Q: The target is a bacterial DUF503 domain-containing protein: MQVVACRITLHLADNHTLKGKRQVVQALTARLRNRFNVSVAEVDSHDLWQTATLGLAVVAPDGAQAQRTIEQVVHFIEDSVRGEGEVVDFQTEYMPGVL

The starting minibinder is: HKAMDDPKFAKVVFEVAPELEQIAEEAKKLKSKEEQREFLKKKIGELLKKYADQVNDEQFTLLGRGAAMFYVYFMKGNNGYLQFFLDFMAN

A model of the two together, with the target as the first chain:
């Protein structure tokens, strides 16, 4: 088993309200949960109109499957926000010593 | 809902939550983000391994996801790290 913590930062250049950002983030996180076996939430930057900081967690049987899921998630986020924003940072951290 | 209907898993969650809280309190005493990151990753990995044979694969997936999100909340300075874990496990 591999346990991976991810941090994703989005820039939403065309968003001009806090309500608009929250709607984009809520739609994106719902789609992520429905498409992938992941946990996801906004973890920082809640008061920023054009920045969303997402935490995401993956559990997979091995490193190859974890990597495939992470790559699919990144591409899905990029496609989902295309025209409204972009992924400006993506960090992964593996929890060591897990089965 | 469904996961916490298993009383053995509910017991594991109630044991894990205070251990995560203690890990966070110990991490706060460290002076650098690098030290906190390495300490949290190590301690969370050890905690998950400690309970791995008390849960099935589906339950382990939930624990692992909850603990990883706890880590992310902590490292971003979000005070909601324990509350997120508890809410996640209960839903």
């Amino acid at each position: 088993m591999q346990v991976v913590a991810c941090r994703i930062t989005l820039h939403l250049a065309d968003n001009h309200t806090l309500k608009g950002k929250r709607q984009v983030v809520q739609a994106l996180t719902a789609r992520l949960r429905n498409r992938f076996n992941v946990s996801v939430a906004e973890v920082d930057s809640h008061d920023l109109w054009q920045t969303a900081t997402l935490g995401l967690a993956v559990v997979a049987p091995d490193g190859a499957q974890a990597q495939r899921t992470i790559e699919q998630v990144v591409h899905f986020i990029e496609d989902s926000v295309r025209g409204e924003g972009e992924v400006v940072d993506f960090q992964t951290e593996y929890m060591p010593g897990v089965l | 809902h469904k996961a916490m209907d298993d009383p053995k898993f509910a017991k594991v969650v109630f044991e894990v939550a205070p251990e995560l809280e203690q890990i966070a309190e110990e991490a706060k005493k460290l002076k650098s983000k690098e030290e906190q990151r390495e300490f949290l990753k190590k301690k969370i990995g050890e905690l998950l391994k400690k309970y791995a044979d008390q849960v099935n694969d589906e339950q382990f997936t939930l624990l692992g996801r909850g603990a990883a999100m706890f880590y992310v909340y902590f490292m971003k300075g979000n005070n909601g790290y324990l509350q997120f874990f508890l809410d996640f496990m209960a839903n």

A: All structures and outcomes here are computed predictions; no binding has been measured.

Q: What happens when the binder takes p.Met69Arg and p.Lys76Leu?

A: The candidate ranks far worse than the start, which remains the incumbent. Binder Met69 lies across target strand residues Ser39 to Ala41 and Gly55 to Ala57, while Lys76 forms a salt bridge with target Asp44. No reliable pose emerges after the swaps, but burying a charge on that largely nonpolar patch is plausibly costly.

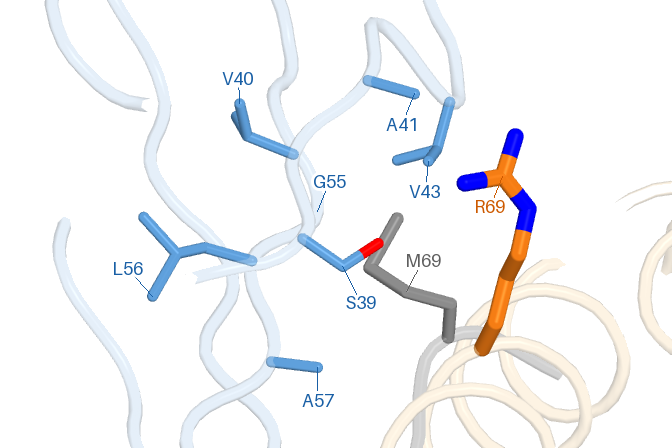
Binder p.Met69Arg by target Ser39, Ala41 and Ala57, with old side chain gray, new orange and target residues blue. Here and below, any dashes link polar atoms that lie close in one sampled model; the text counts only contacts that most of the models share.

Q: What about p.Met69His with p.Asn78Ile?

A: This is far inferior by the score, and its pose is also uncertain. Histidine may fit methionine's patch poorly, and isoleucine's side chain cannot replace Asn78's hydrogen bond to the target's Val43 backbone.

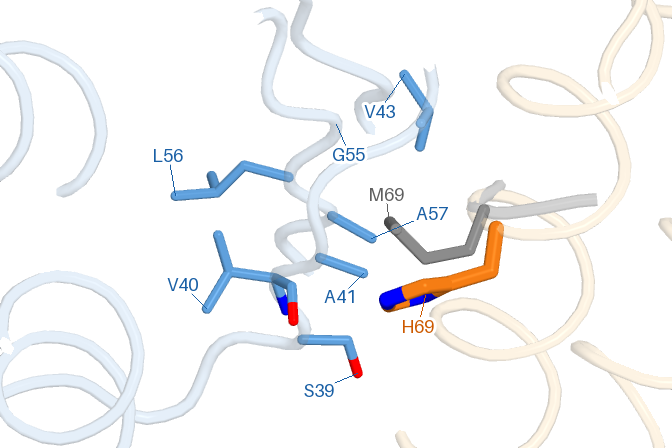
Binder p.Met69His, overlaid on the earlier pose, by target Ser39, Ala41 and Ala57.

Q: How do p.Val72Leu and p.Lys76Met fare?

A: They are predicted to strengthen binding, making this the incumbent. Valine touches target Ala5 and Val43; the longer leucine keeps Ala5 and reaches Cys6 and Gly55. Met76 gives up the salt bridge to target Asp44 but removes a positive charge beside target Arg7. Better filling or less repulsion could explain the gain.

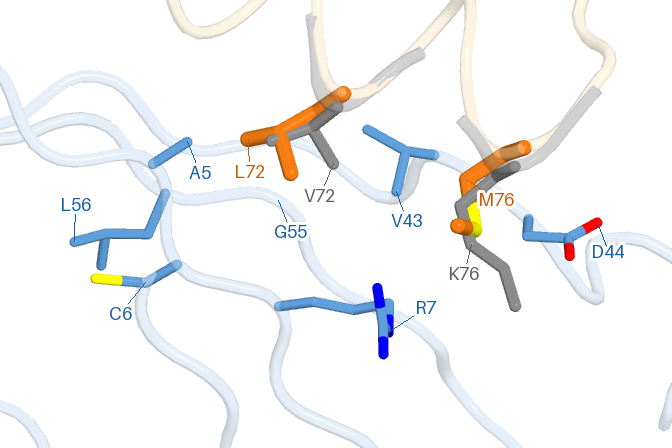
Binder p.Val72Leu and p.Lys76Met among target Ala5, Cys6, Arg7, Asp44 and Gly55.

Q: And p.Leu48Phe with p.Leu72Gln?

A: The pair ranks far worse. Phe48 keeps target Val3 but loses Val98. Gln72 hydrogen-bonds to the backbone of target Cys6 and Leu56, which may not repay burying a polar amide where leucine sat.

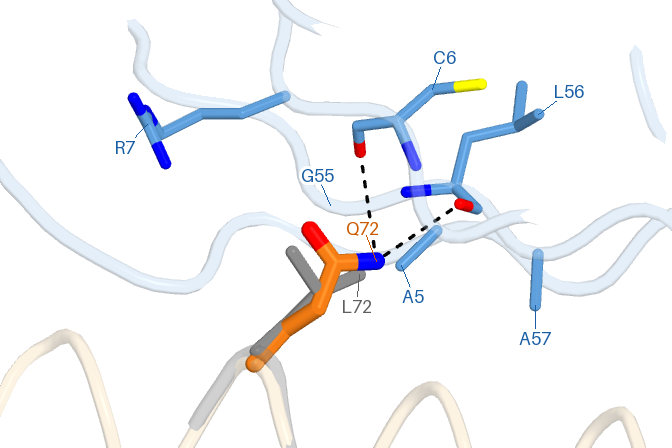
Binder p.Leu72Gln by target Ala5, Cys6 and Leu56.

Q: What follows from p.Tyr71Phe and p.Met76Ala?

A: They are predicted to be helpful, and both carry forward. Phe71 loses tyrosine's hydrogen bond to target Glu93 but still rests against Ala5, Glu93 and Met95. Ala76 lets go of target Arg7, keeping Val43 and Asp44. The hydroxyl and long side chain look dispensable, though the contacts don't clearly explain the gain.

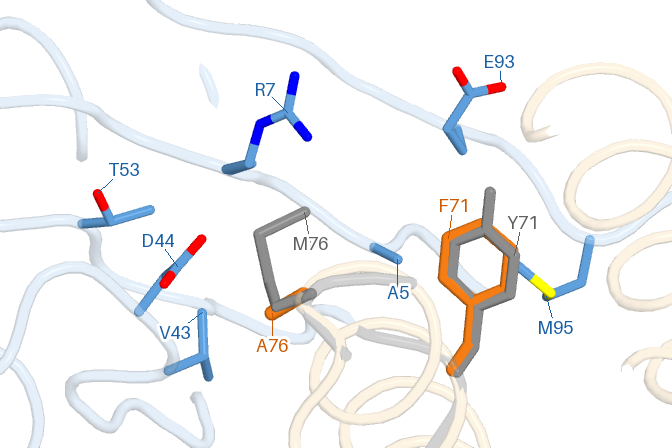
Binder p.Tyr71Phe and p.Met76Ala with target Ala5, Val43, Asp44, Glu93 and Met95.

Q: What do p.Lys49Glu and p.Tyr73Phe do?

A: The ranking is essentially unchanged, so the incumbent stays. Position 49 trades contact with target Val98 for a graze of Gly97. Phe73 keeps target Val43 and adds Ala41, suggesting that the ring matters more than the hydroxyl.

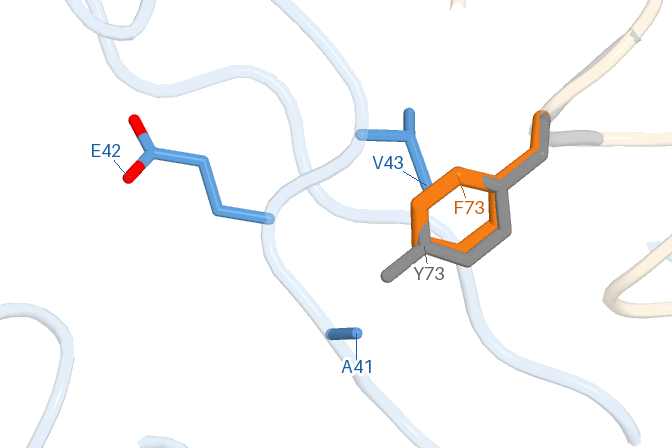
Binder p.Tyr73Phe by target Ala41 and Val43.

Q: And p.Lys49Leu with p.Phe88Ser?

A: These are predicted to be harmless, but are not kept. Position 49 shifts from target Val98 to Leu99. Ser88 loses phenylalanine's contact with target Ser39, while binder Phe84 picks up target Ala41. Both swapped positions seem peripheral.

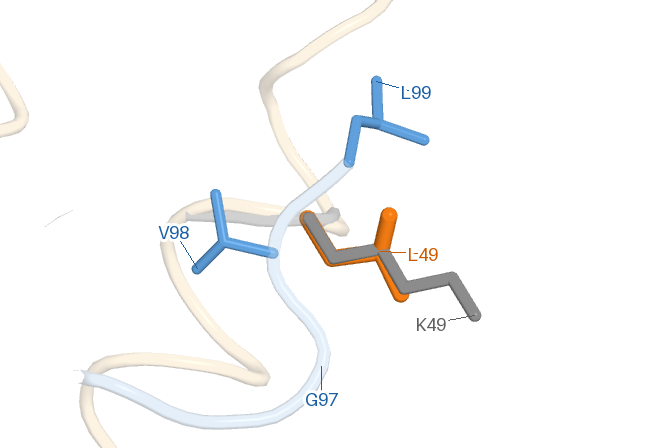
Binder p.Lys49Leu by target Gly97, Val98 and Leu99.

Q: How about p.Thr61Val and p.Arg65Gln?

A: This candidate is superior by the score and becomes the incumbent. Val61 meets target Val59 as threonine does, but with a wholly nonpolar side chain. Arg65 hydrogen-bonds to target Asn37 and Ser39; glutamine bonds to both the side chain and backbone of Asn37 and lies against Val38, Ser39 and Ala57. A neutral amide may suit this uncharged patch, though either swap could be responsible.

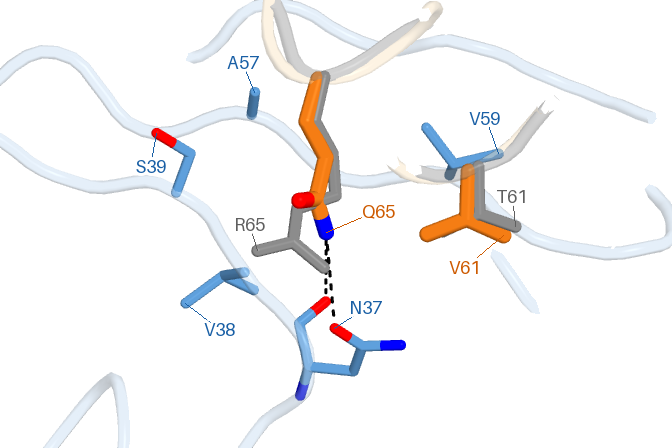
Binder p.Thr61Val and p.Arg65Gln by target Asn37, Ser39 and Val59.

Q: What comes of p.Phe71Glu with p.Asn78Met?

A: They are predicted to weaken binding greatly. Glu71 loses the ring's contact with target Ala5 and puts a negative charge beside target Glu93, whose salt bridge with binder Lys41 disappears. Met78 touches target Val43 and His46 but forfeits the backbone hydrogen bond. Repulsion is a likely contributor.

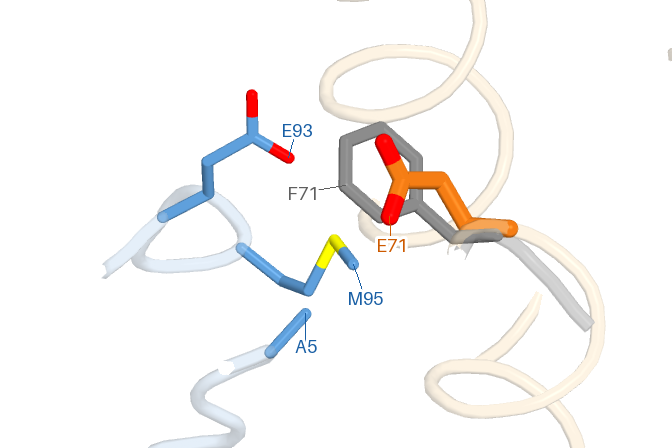
Binder p.Phe71Glu by target Ala5, Glu93 and Met95.

Q: And p.Val61Asn with p.Gly64Met?

A: That ranks far worse. Asn61 only brushes target Val59, which valine sits against. Met64 presses on target Met1, Val3 and Val59, where glycine hardly reaches, and binder Leu48, Asp57 and Phe60 lose contacts nearby. The added bulk may push its neighbors away.

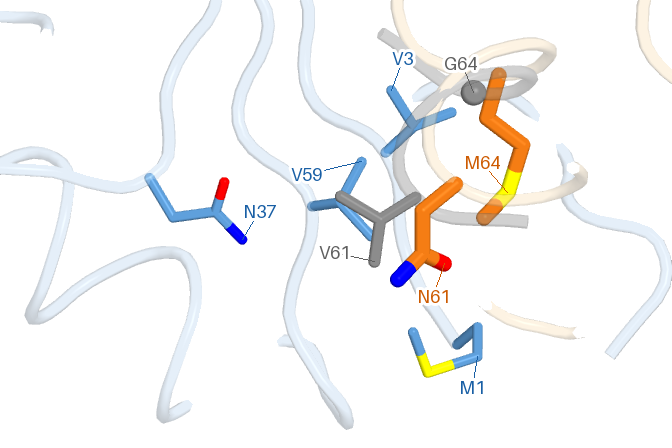
Binder p.Val61Asn and p.Gly64Met by target Met1, Val3 and Val59.

Q: How does the binder fare with p.Met69Phe and p.Leu72Trp?

A: It is far inferior by the score. Phe69 loses methionine's reach to target Leu56 and Ala57. Trp72 leaves target Gly55 and Leu56 and spreads toward Val43, Gln91 and Glu93, while binder Phe71 loses target Ala5. Rigid rings probably fit this stretch less well than aliphatic chains.

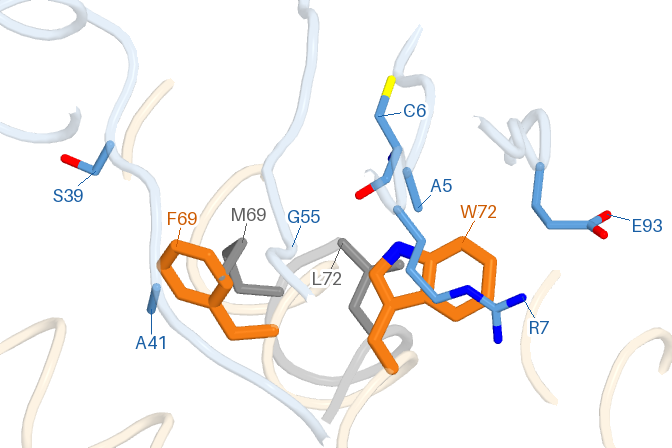
Binder p.Met69Phe and p.Leu72Trp among target Ala5, Ala41, Gly55 and Glu93.

Q: What about p.Gly64Val and p.Gln65Leu?

A: These are predicted to be very harmful. Val64 occupies space against target Val3 and Val98, and binder Leu48 and Phe60 lose Val3, again suggesting crowding. Leu65 moves toward target Val58 and Val59 and cannot make glutamine's hydrogen bonds to Asn37.

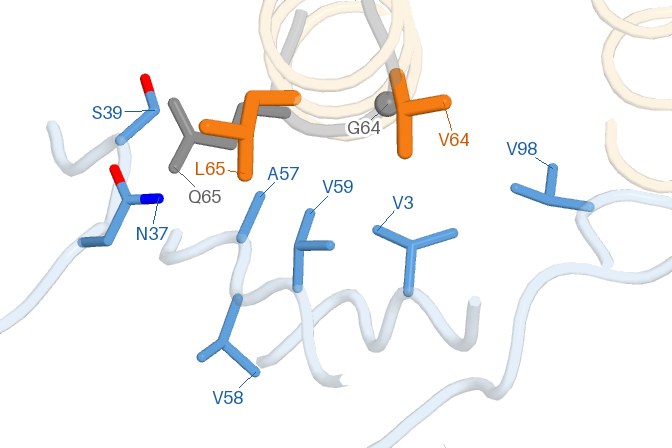
Binder p.Gly64Val and p.Gln65Leu by target Val3, Asn37 and Val59.

Q: And p.Lys33Glu with p.Ala76Glu?

A: The candidate ranks about level with the incumbent, which stays. Position 33 has no lasting target contact either way. Glu76 gains a salt bridge to target Arg7 but sits near target Asp44, so attraction and repulsion may cancel.

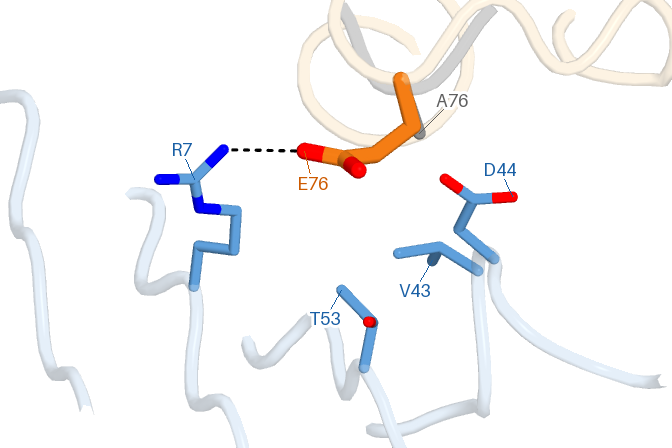
Binder p.Ala76Glu by target Arg7, Val43 and Asp44.

Q: What do p.Leu48Met and p.Lys49Glu bring?

A: They are predicted to weaken binding. Met48 keeps target Val98 but loses Val3, as does binder Phe60. Glu49 settles against target Gly97, which lysine only skims. Since p.Lys49Glu appeared in an earlier neutral pair, losing leucine's shape is the likelier cause.

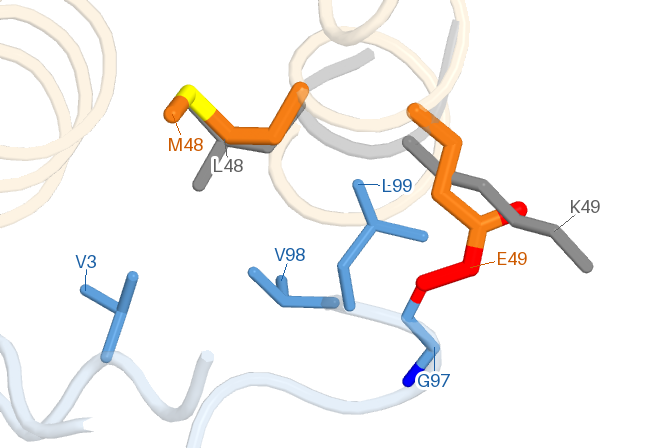
Binder p.Leu48Met and p.Lys49Glu by target Val3, Gly97 and Val98.

Q: How about p.Glu46Lys and p.Val61Ile?

A: They are predicted to be harmless, without displacing the incumbent. Position 46 hardly reaches target Pro96 with either charge, and isoleucine preserves valine's branched, nonpolar contact with target Val59.

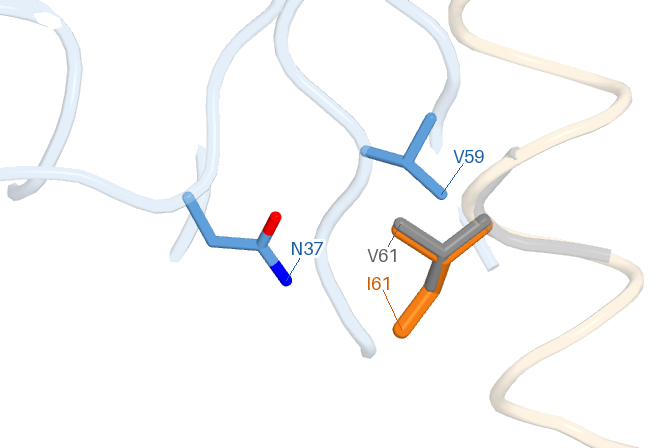
Binder p.Val61Ile by target Asn37 and Val59.

Q: And p.Arg37Val with p.Leu48Glu?

A: This pair ranks far worse. Val37 still touches target Glu93 but loses arginine's salt bridge. Glu48 withdraws from target Val3 and only grazes Val98, while binder Phe60 loses target Met1 and Val3. A charge probably disrupts this hydrophobic cluster.

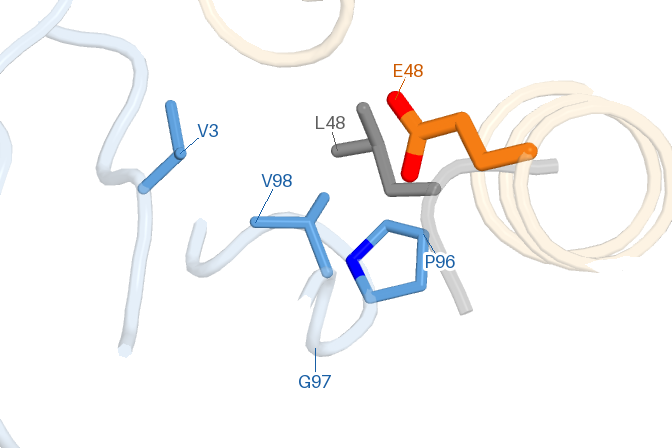
Binder p.Leu48Glu by target Val3, Pro96 and Val98.

Q: What happens with p.Arg37Ile and p.Phe60Trp?

A: The result is inferior by the score. Ile37 likewise touches target Glu93 without a salt bridge. Trp60 keeps target Met1, Val59 and Val98 but loses Val3, as does binder Leu48. The missing charge, the larger ring or both may be responsible.

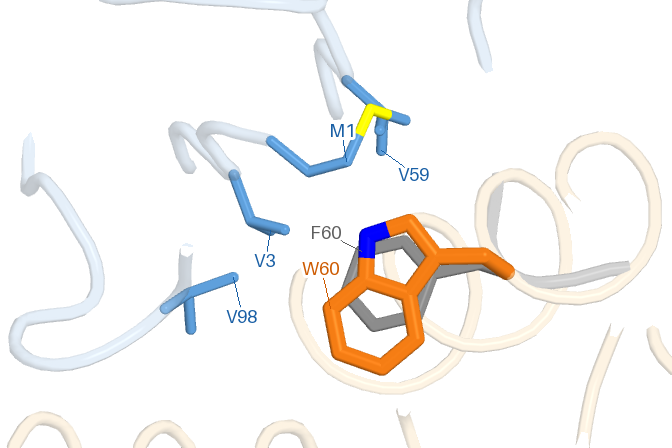
Binder p.Phe60Trp among target Met1, Val3, Val59 and Val98.

Q: And p.Met69Arg with p.Ala76Arg?

A: They are predicted to weaken binding sharply. Arg69 exchanges methionine's broad packing for a hydrogen bond to target Ser39, and binder Gln65 loses its bonds to target Asn37. Arg76 pairs with target Asp44 but brings positive charge back beside Arg7. Both candidates carrying Arg69 do badly, which points toward that swap without isolating it.

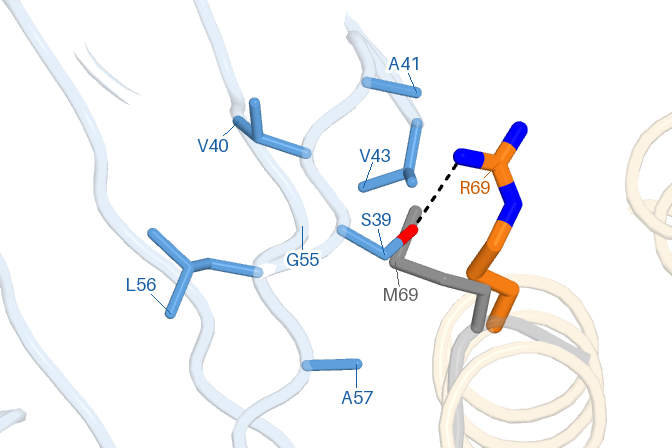
Binder p.Met69Arg by target Ser39, Ala41 and Ala57.

Q: What about p.Gln65His and p.Leu72Ile?

A: That ranks worse. His65 hydrogen-bonds to target Ser39 instead of Asn37. Ile72 gains target Val43 but loses Cys6 and Arg7, and binder Met69 and Tyr73 lose target Ala41. Branching nearer the backbone may fit less well, as with the original valine.

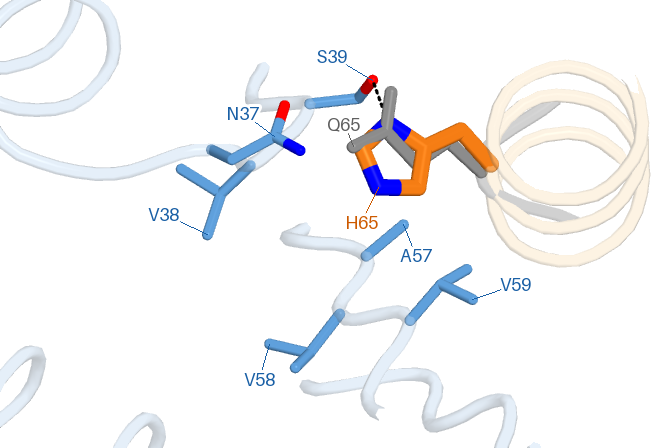
Binder p.Gln65His by target Asn37, Ser39 and Val59.

Q: Which design comes out best overall?

A: The incumbent, carrying p.Thr61Val, p.Arg65Gln, p.Tyr71Phe, p.Val72Leu and p.Lys76Ala. It ranks far better than the start, and its predicted interface is confident.

Its sequence is: HKAMDDPKFAKVVFEVAPELEQIAEEAKKLKSKEEQREFLKKKIGELLKKYADQVNDEQFVLLGQGAAMFFLYFMAGNNGYLQFFLDFMAN

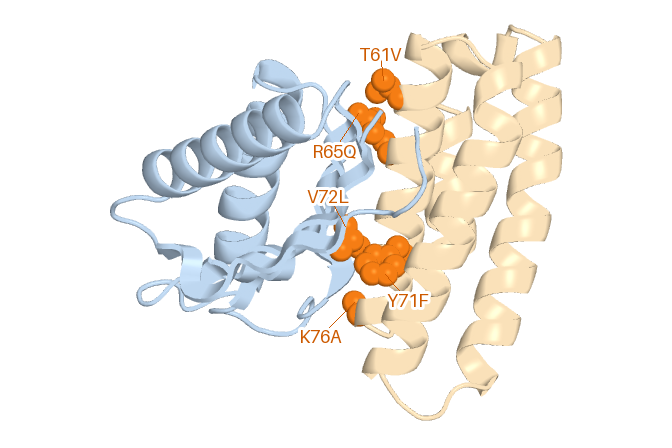
The final complex, with target pale blue, binder pale orange and side chains that differ from the start as orange spheres.

Q: What does this target want from a binder?

A: The predictions favor a close-fitting, mostly nonpolar helix face laid across the target's strands, though paired swaps leave individual contributions uncertain. At the center, they favor binder Met69 over target Ser39 to Ala41 and Gly55 to Ala57, Leu72 by target Ala5 and Cys6, and Phe71 against target Met95. Binder Leu48 and Phe60 cover target Val3 and Val98, with valine or isoleucine at 61 on target Val59 and Gly64 leaving room.

The favored polar partners are binder Gln65 for target Asn37, Asn78 for the target's Val43 backbone, and Arg37 and Lys41 for target Glu93. Alanine suffices at binder position 76, either tyrosine or phenylalanine serves at 73, and 33, 46, 49 and 88 appear tolerant.

The predictions disfavor charge at binder positions 48, 69 and 71, bulk at 64, larger rings at 60, rings at 69 and 72, and trading snug nonpolar packing for buried hydrogen bonds.